Side-chain edits in an antibody Fv directed at Sphingomonas CcmA

A surface rich in glycine and aliphatic residues gives a binder few charges to pair with, leaving mostly small hydrophobic patches and exposed main chain to recognize. This was the problem posed by a site on the cell shape determination protein CcmA from Sphingomonas, the target of the antibody Fv described here. All structures and effects on binding were computed, not measured, and reflect how a structure prediction model judged the interface.

Target sequence: MENIAGIINESVVVDHDTDLGGIVNGNVTVNPGCLLRLGGIVGGDVILQPGARLHMTGILNGRVVHV

Starting design: VH: QVQLVQSGAEVKKPGSSVKVSCKASGGSFSVYINGWVRQAPGQGLEWVGSVIPIVDMRNYARKFQGRVTITADKSSNIAYMELTSLRFEDTAVYYCARGEYDEDDWDSVLPGYAFDVWGQGTTVTVSS VL: QSALTQPPSASGSPGQSVTISCTGTYNDVEDEDYVSWYQQHAGKVPKLMIFEVNKRPSGVPDRFSGSKSGNTASLTVSGLQAEDEADYYCSSYVPRNQIVVFGGGTKLTVL

Predicted starting complex, target first:
């Protein structure tokens, strides 16, 4: 489980199971089979590729998009 | 050491509008949520809405959608709540409240819409 | 409208423990890590006592604790003191609806 902290002012690709506690002012793409635990803030969309999972307790300004 | 100071009490007629200001002082944080919570006489706390300026996000309670606008001026550290088409039941104390990002404890209050700093409240009375 | 149900009142004697419940609808509390508790004395502004289910802000005594089990969050006040007499509100952020919800409040009386 990776951790993403701090403020990121660009879109991010999640390619491992990841705990996002920070702020992403952009989109978050979750690669196939990966789990994103969103406890922080995402300003854009969360894009779920096939088999990706999202556990959302934080704040999402955009939409959850299934690809 | 952020302090929130709100504009003064308002007496309004039904059908009019009110705009309450909330000035933050003593802090330098650039990341925060500003919320508005009201309390009618003898009643509980009710969330009106919030703004998170860094991601340009605004959310309003369903019952206020279409009647409320919440804004934040980042350069002046002043937040505003404007409520239109006032009704007698809008009589309440309106609190501004803030959850700020703490670089040393950034999973603290902000992501969960927790408000650790509160203004003194602004009484809005709607009467004819 | 509040989707969080609290008992309207609770009471205890000095030195006892009291637990105040906060139960959501549609699993609002069970899926949420962001439950907060506020204390409000008569005529005063609310004060944050607990955030993120069980975390205390600086300056809040450790006799205030929070927990969650299933769709119910709980605030426990141990070592009850006269100054704990106040109204207590839970709140939760509901990501599915992108809203904040407050409970109806619990009036805690110290006997």
């Amino acid at each position: 489980m990776e951790n993403i902290a701090g403020i990121i002012n660009e879109s991010v690709v999640v390619d491992h199971d990841t705990d996002l506690g920070g702020i992403v002012n952009g989109n978050v793409t979750v690669n196939p089979g990966c789990l994103l635990r969103l406890g922080g803030i995402v300003g854009g969309d969360v894009i779920l590729q096939p088999g990706a999972r999202l556990h959302m307790t934080g704040i999402l300004n955009g939409r959850v998009v299934h690809v | 050491q952020v302090q929130l100071v709100q504009s003064g009490a308002e007496v309004k007629k039904p059908g009019s509008s009110v705009k309450v200001s909330c000035k933050a002082s003593g802090g330098s944080f650039s990341v925060y949520i500003n919320g508005w919570v009201r309390q009618a006489p003898g009643q509980g706390l009710e969330w009106v809405g919030s703004v998170i300026p860094i991601v340009d996000m605004r959310n309003y309670a369903r019952k206020f959608q279409g009647r409320v606008t919440i804004t934040a001026d980042k350069s002046s550290n002043i937040a505003y709540m404007e409520l239109t088409s006032l009704r007698f039941e809008d009589t309440a104390v309106y609190y501004c409240a803030r959850g700020e990002y703490d670089e040393d404890d950034w999973d603290s209050v902000l992501p969960g819409y927790a408000f650790d700093v509160w203004g003194q409240g602004t009484t809005v009375t709607v009467s004819s | 409208q509040s989707a969080l149900t609290q008992p309207p009142s609770a009471s205890g004697s000095p030195g006892q423990s009291v637990t105040i419940s906060c139960t959501g609808t549609y699993n609002d509390v069970e899926d949420e890590d962001y439950v907060s508790w506020y204390q409000q004395h008569a005529g005063k502004v609310p004060k944050l006592m607990i955030f993120e289910v069980n975390k205390r802000p600086s300056g809040v005594p450790d006799r205030f604790s929070g927990s969650k089990s299933g769709n119910t969050a709980s605030l426990t006040v141990s070592g009850l003191q006269a100054e704990d007499e106040a109204d207590y509100y839970c709140s939760s952020y509901v990501p599915r609806n992108q809203i904040v919800v407050f409970g109806g409040g619990t009036k805690l009386t110290v006997l």

Residues were numbered sequentially along each chain, and those of the binder are labelled heavy or light. Each round was built on, and compared with, the best design so far, called the baseline. At the start, heavy I52, M57 and Y113 and light Y93 surrounded target I59, while heavy V55 and L110 lay against target I41.

Round 1 combined heavy I52L/V55N with light D33E, and predicted affinity fell sharply. In CDR-H2, heavy I52 had touched target I59, and heavy V55 had covered target I41 and G43 while its backbone hydrogen-bonded to target N61. Light D33, in CDR-L1, had rested on target T57. The variant could not be placed reliably, so its contacts were unknown. A polar asparagine may have suited the hydrophobic patch poorly, but the edits were not tested separately.

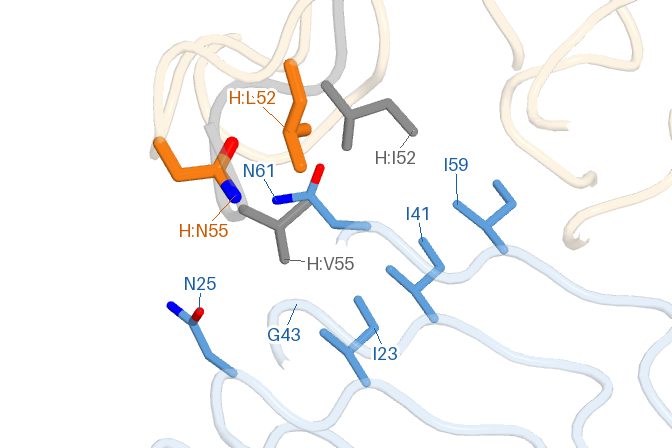
Heavy I52L/V55N, with the variant laid onto the earlier pose near target I41, I59 and N61 (old side chains gray, new ones orange, target residues blue). Here and below, any dashes link polar atoms that lie close in one sampled model; the description keeps to bonds found in a majority of the models.

In round 2, heavy M57T lowered computed binding. This CDR-H2 methionine had stretched along target I59, L60 and N61, and its replacement left the binding geometry uncertain. A short, branched, polar threonine probably could not cover the same surface.

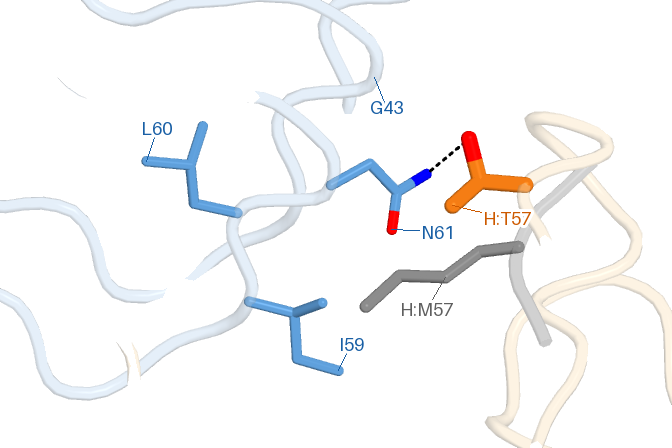
Heavy M57T beside target I59, L60 and N61.

Heavy W106L, in round 3, left predicted affinity about the same and was not kept. The CDR-H3 tryptophan had lain on target A5 and G22, whereas leucine found no lasting contact, suggesting that the large ring contributed little.

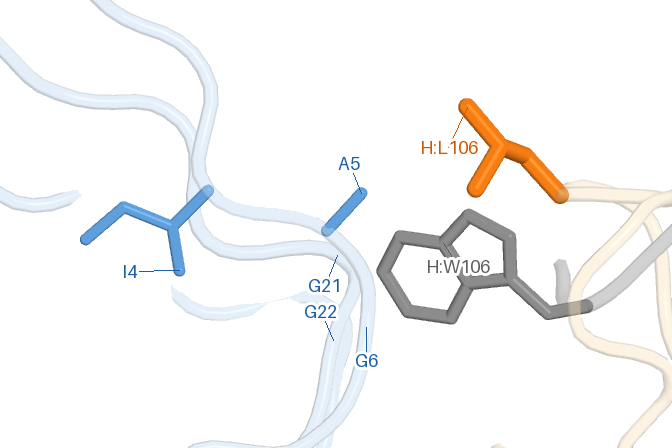
Heavy W106L near target A5, G21 and G22.

Round 4 introduced heavy E103P, which ranked higher and became the baseline. The glutamate, in CDR-H3, had made no consistent contact. Proline nestled against target G6, I7 and I23 and formed a main-chain hydrogen bond with the backbone of G6. Nearby, heavy D104 also bonded to that backbone, and heavy W106 reached target N3 and D19. A compact nonpolar ring plausibly suited the isoleucines better than a carboxylate, and it may have steadied the loop for backbone pairing.

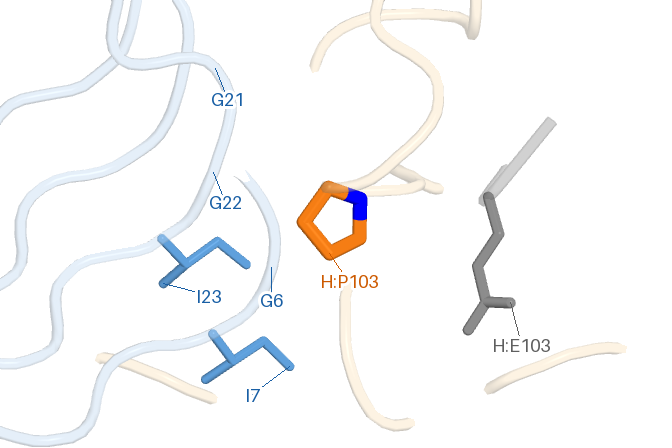
Heavy E103P, with the old binder laid onto the new pose, near target G6, I7 and I23.

With heavy W106Y in round 5, computed binding hardly moved, and the baseline stood. Tryptophan had spanned target N3, A5, D19, L20 and G21, bonding to the backbone of G21. Tyrosine still touched G21 but bonded to the backbone of target I4 instead. Its smaller footprint carried no evident cost.

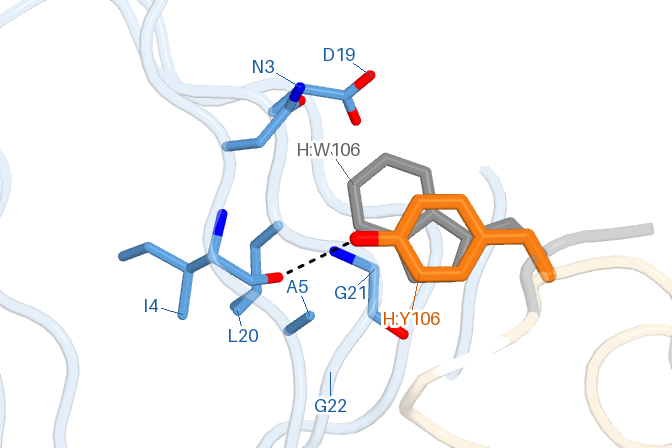
Heavy W106Y among target N3, I4, A5, D19 and G21.

Round 6 tested light Y93K; predicted affinity rose, and the edit was carried forward. The CDR-L3 tyrosine had leaned on target I59, while lysine hydrogen-bonded to the backbone of target G58. Heavy L110 and light Q98 gained contact with target I59, although light Q98 lost its bond to target L60, and heavy M57 and W106 drew away from target L60 and L20, respectively. A flexible amine can reach a carbonyl left accessible by glycine, which may explain the advantage of lysine.

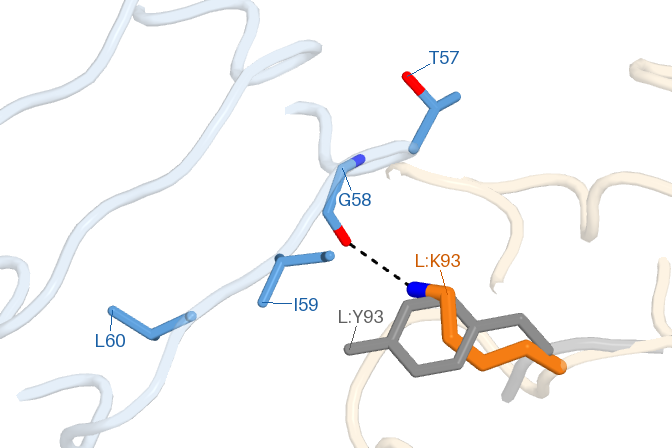
Light Y93K beside target T57, G58, I59 and L60.

Round 7 joined heavy D104N/W106Y to light K93Y, and the design ranked lower. Heavy N104 preserved the bond to target G6, and heavy Y106 behaved as in round 5. Light Y93 exchanged the bond to target G58 for its former contact with I59, while heavy M57 and light Q98 returned to target L60. Because it reversed the isolated gain of round 6, removal of the lysine was the likeliest cause. None of these edits was kept.

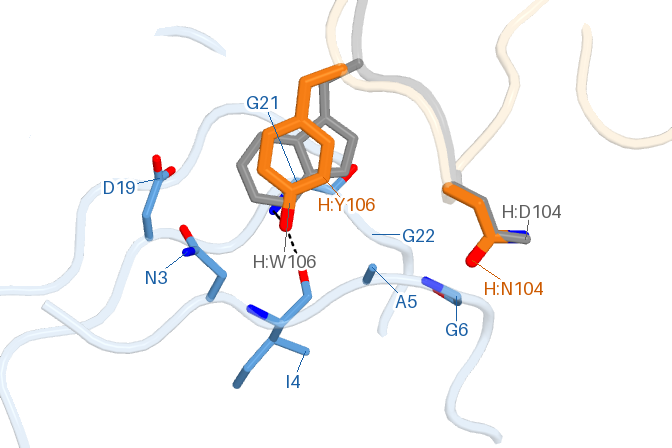
Heavy D104N/W106Y near target I4, A5, G6 and G21.

In round 8, heavy G99Q/W106Y and light Q98K together raised computed binding, and all entered the baseline. Heavy 99, in CDR-H3, had no stable contact before or after, and heavy Y106 retained target A5 and G21 but gave up N3 and D19. In CDR-L3, light 98 left target I59 to lie along N61 and hydrogen-bond to the backbone of N61 and G62. Heavy P111 settled onto target G40 and I41, heavy M57 regained target L60, and heavy L110 left target I59. Another lysine engaging main chain was a plausible explanation, but an indirect effect of heavy Q99 on its loop could not be excluded.

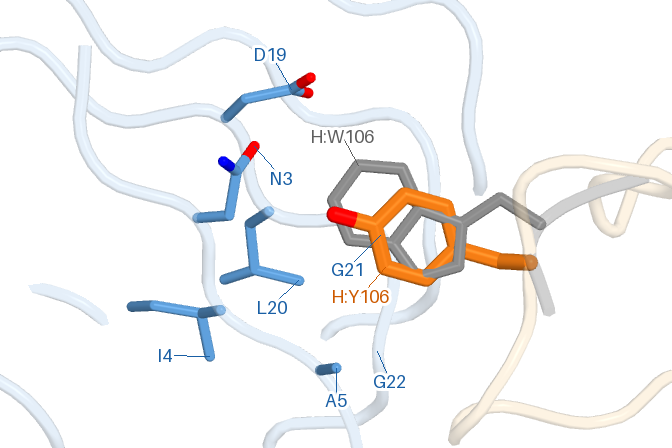
Heavy W106Y near target N3, A5, D19 and G21.

Heavy Y106T made no appreciable difference to the ranking in round 9, so tyrosine stayed. Threonine touched target A5 and G21 just as tyrosine had, again implying that an aromatic ring was unnecessary here.

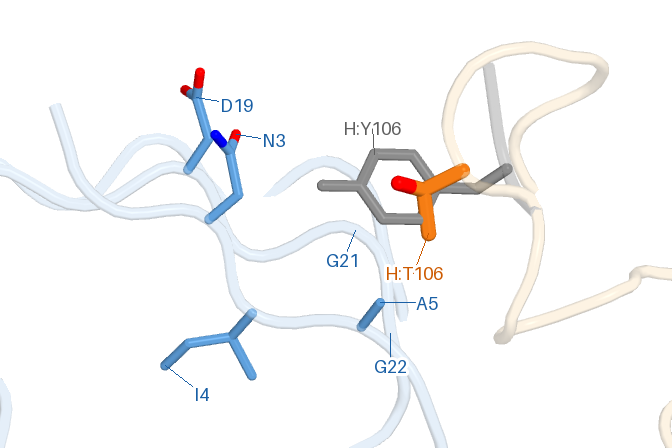
Heavy Y106T beside target A5 and G21.

Round 10 brought heavy P103Q/Y113F and light E32N, and computed binding went down steeply. Heavy Q103 touched only target I7, losing I23 and the backbone pairing with G6. Heavy F113, in CDR-H3, stayed on target I59. Light E32, in CDR-L1, had paired backbone to backbone with target M56, but asparagine made no persistent contact. Heavy I52, M57 and P111 also lost contacts. Weaker main-chain pairing in separate parts of the site may have loosened the whole interface, though no single edit could be blamed. The baseline was retained.

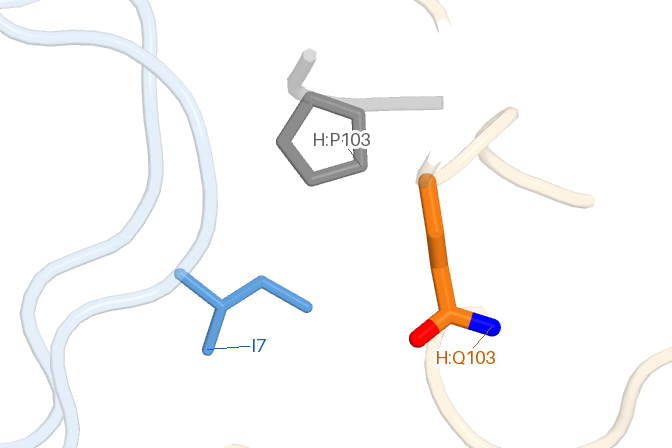
Heavy P103Q, with the old binder laid onto the new pose, near target I7.

When round 11 applied heavy Y101L/Y106E and light E32V, the variant ranked far lower and was discarded. Heavy Y101, in CDR-H3, had bridged target I23 and I41, whereas leucine only grazed I41. Heavy E106 lost target A5 and G21, and light V32 lost the pairing with target M56. Light D31 also lost its bond to that residue, and heavy M57 and P111 slipped from target L60 and G40. Poorer cover of the isoleucines, an acid introduced near target D19 and a disturbed CDR-L1 were all possible causes.

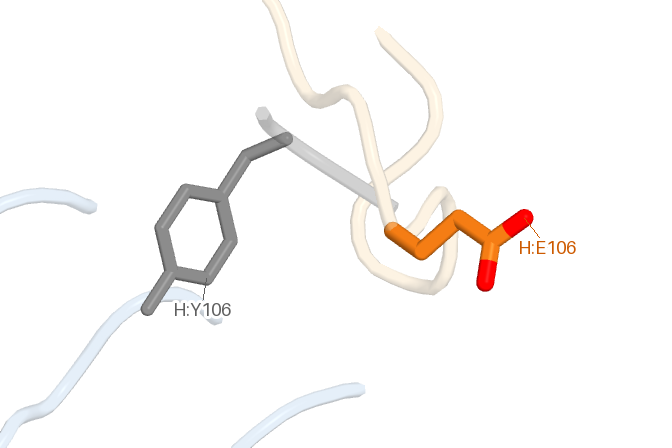
Heavy Y106E, with the old binder laid onto the new pose and no target residue near enough to be drawn.

In round 12, heavy D104A left predicted affinity essentially unchanged and was not adopted. In this baseline the aspartate only brushed target A5 and G6, and alanine did likewise, so the carboxylate appeared dispensable.

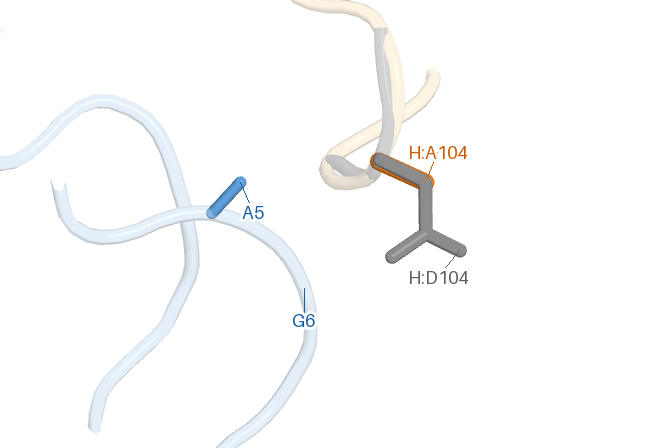
Heavy D104A beside target A5 and G6.

Light E32D, in round 13, ranked level with the baseline, which kept its glutamate. The shorter acid maintained the backbone pairing with target M56 and added a contact with T57. Such tolerance was consistent with a bond made through main-chain atoms.

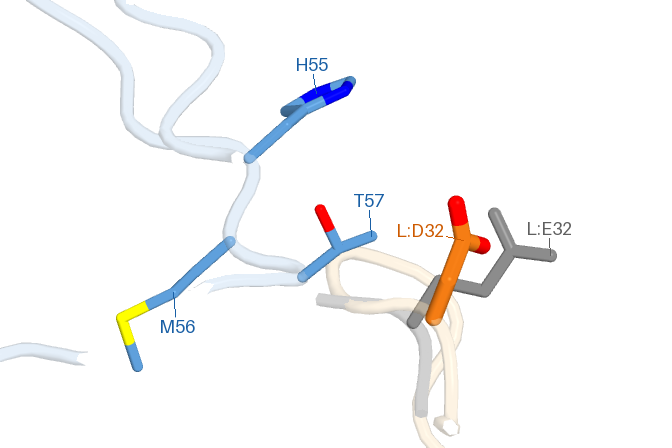
Light E32D beside target H55, M56 and T57.

Round 14 paired heavy P103Y/Y106W with light K98N, and predicted affinity fell far below that of the baseline. Heavy Y103 still covered target G6, I7 and I23 but lacked the backbone bond to G6. Heavy W106 touched target N3 in place of A5 and G21, and light N98 bonded to the backbone of target L60 in place of N61 and G62. Heavy Y101 gained target G39 and G40, while heavy P111 left G40 and light K93 lost a bond to target T57. The result suggested that covering the surface could not replace the lost hydrogen bonds, although the edits were not separated.

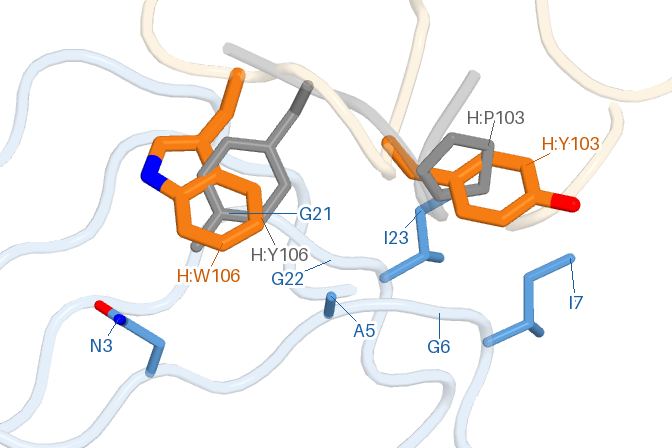
Heavy P103Y/Y106W near target N3, G6, I7 and I23.

Round 15 introduced heavy V31I, and computed binding held about steady. The CDR-H1 valine had touched target I23, and isoleucine reached I7 as well. The contacts did not explain why this added reach brought no gain, and valine was retained.

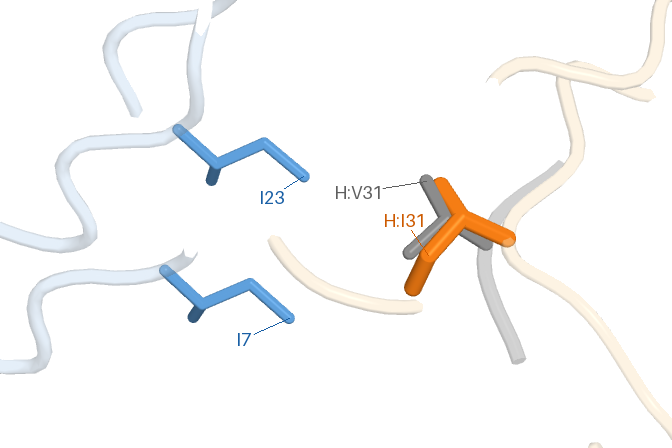
Heavy V31I beside target I7 and I23.

The best design overall was that of round 8, carrying heavy G99Q/E103P/W106Y and light Y93K/Q98K. It ranked far higher than the starting design, and its interface was predicted with confidence.

Final design: VH: QVQLVQSGAEVKKPGSSVKVSCKASGGSFSVYINGWVRQAPGQGLEWVGSVIPIVDMRNYARKFQGRVTITADKSSNIAYMELTSLRFEDTAVYYCARQEYDPDDYDSVLPGYAFDVWGQGTTVTVSS VL: QSALTQPPSASGSPGQSVTISCTGTYNDVEDEDYVSWYQQHAGKVPKLMIFEVNKRPSGVPDRFSGSKSGNTASLTVSGLQAEDEADYYCSSKVPRNKIVVFGGGTKLTVL

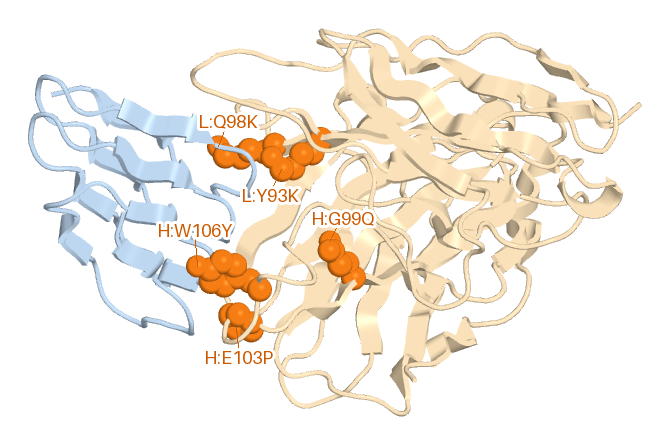
The whole final complex, with the target pale blue, the binder pale orange and side chains that differ from the start shown as orange spheres.

Overall, the predictions favored a binder that covered the target's isoleucines with nonpolar side chains and hydrogen-bonded to the main chain around them. The clearest preferences, each isolated by a single edit, were for proline at heavy 103 against target G6, I7 and I23, lysine at light 93 beside the backbone of target T57 and G58, and a long methionine at heavy 57 along target I59 to N61. Support came only from combined edits for lysine at light 98 near target N61 and G62, tyrosine at heavy 101 across target I23 and I41, and branched aliphatic residues at heavy 52 and 55. At light 32, either acid preserved the backbone pairing with target M56.

Heavy 106 tolerated tryptophan, leucine, tyrosine or threonine, heavy 104 tolerated alanine, and extra bulk at heavy 31 earned nothing. The predictions disfavored threonine at heavy 57 and, more strongly, combinations that altered the hydrophobic residues of CDR-H2 or gave up backbone pairing with target G6 or M56.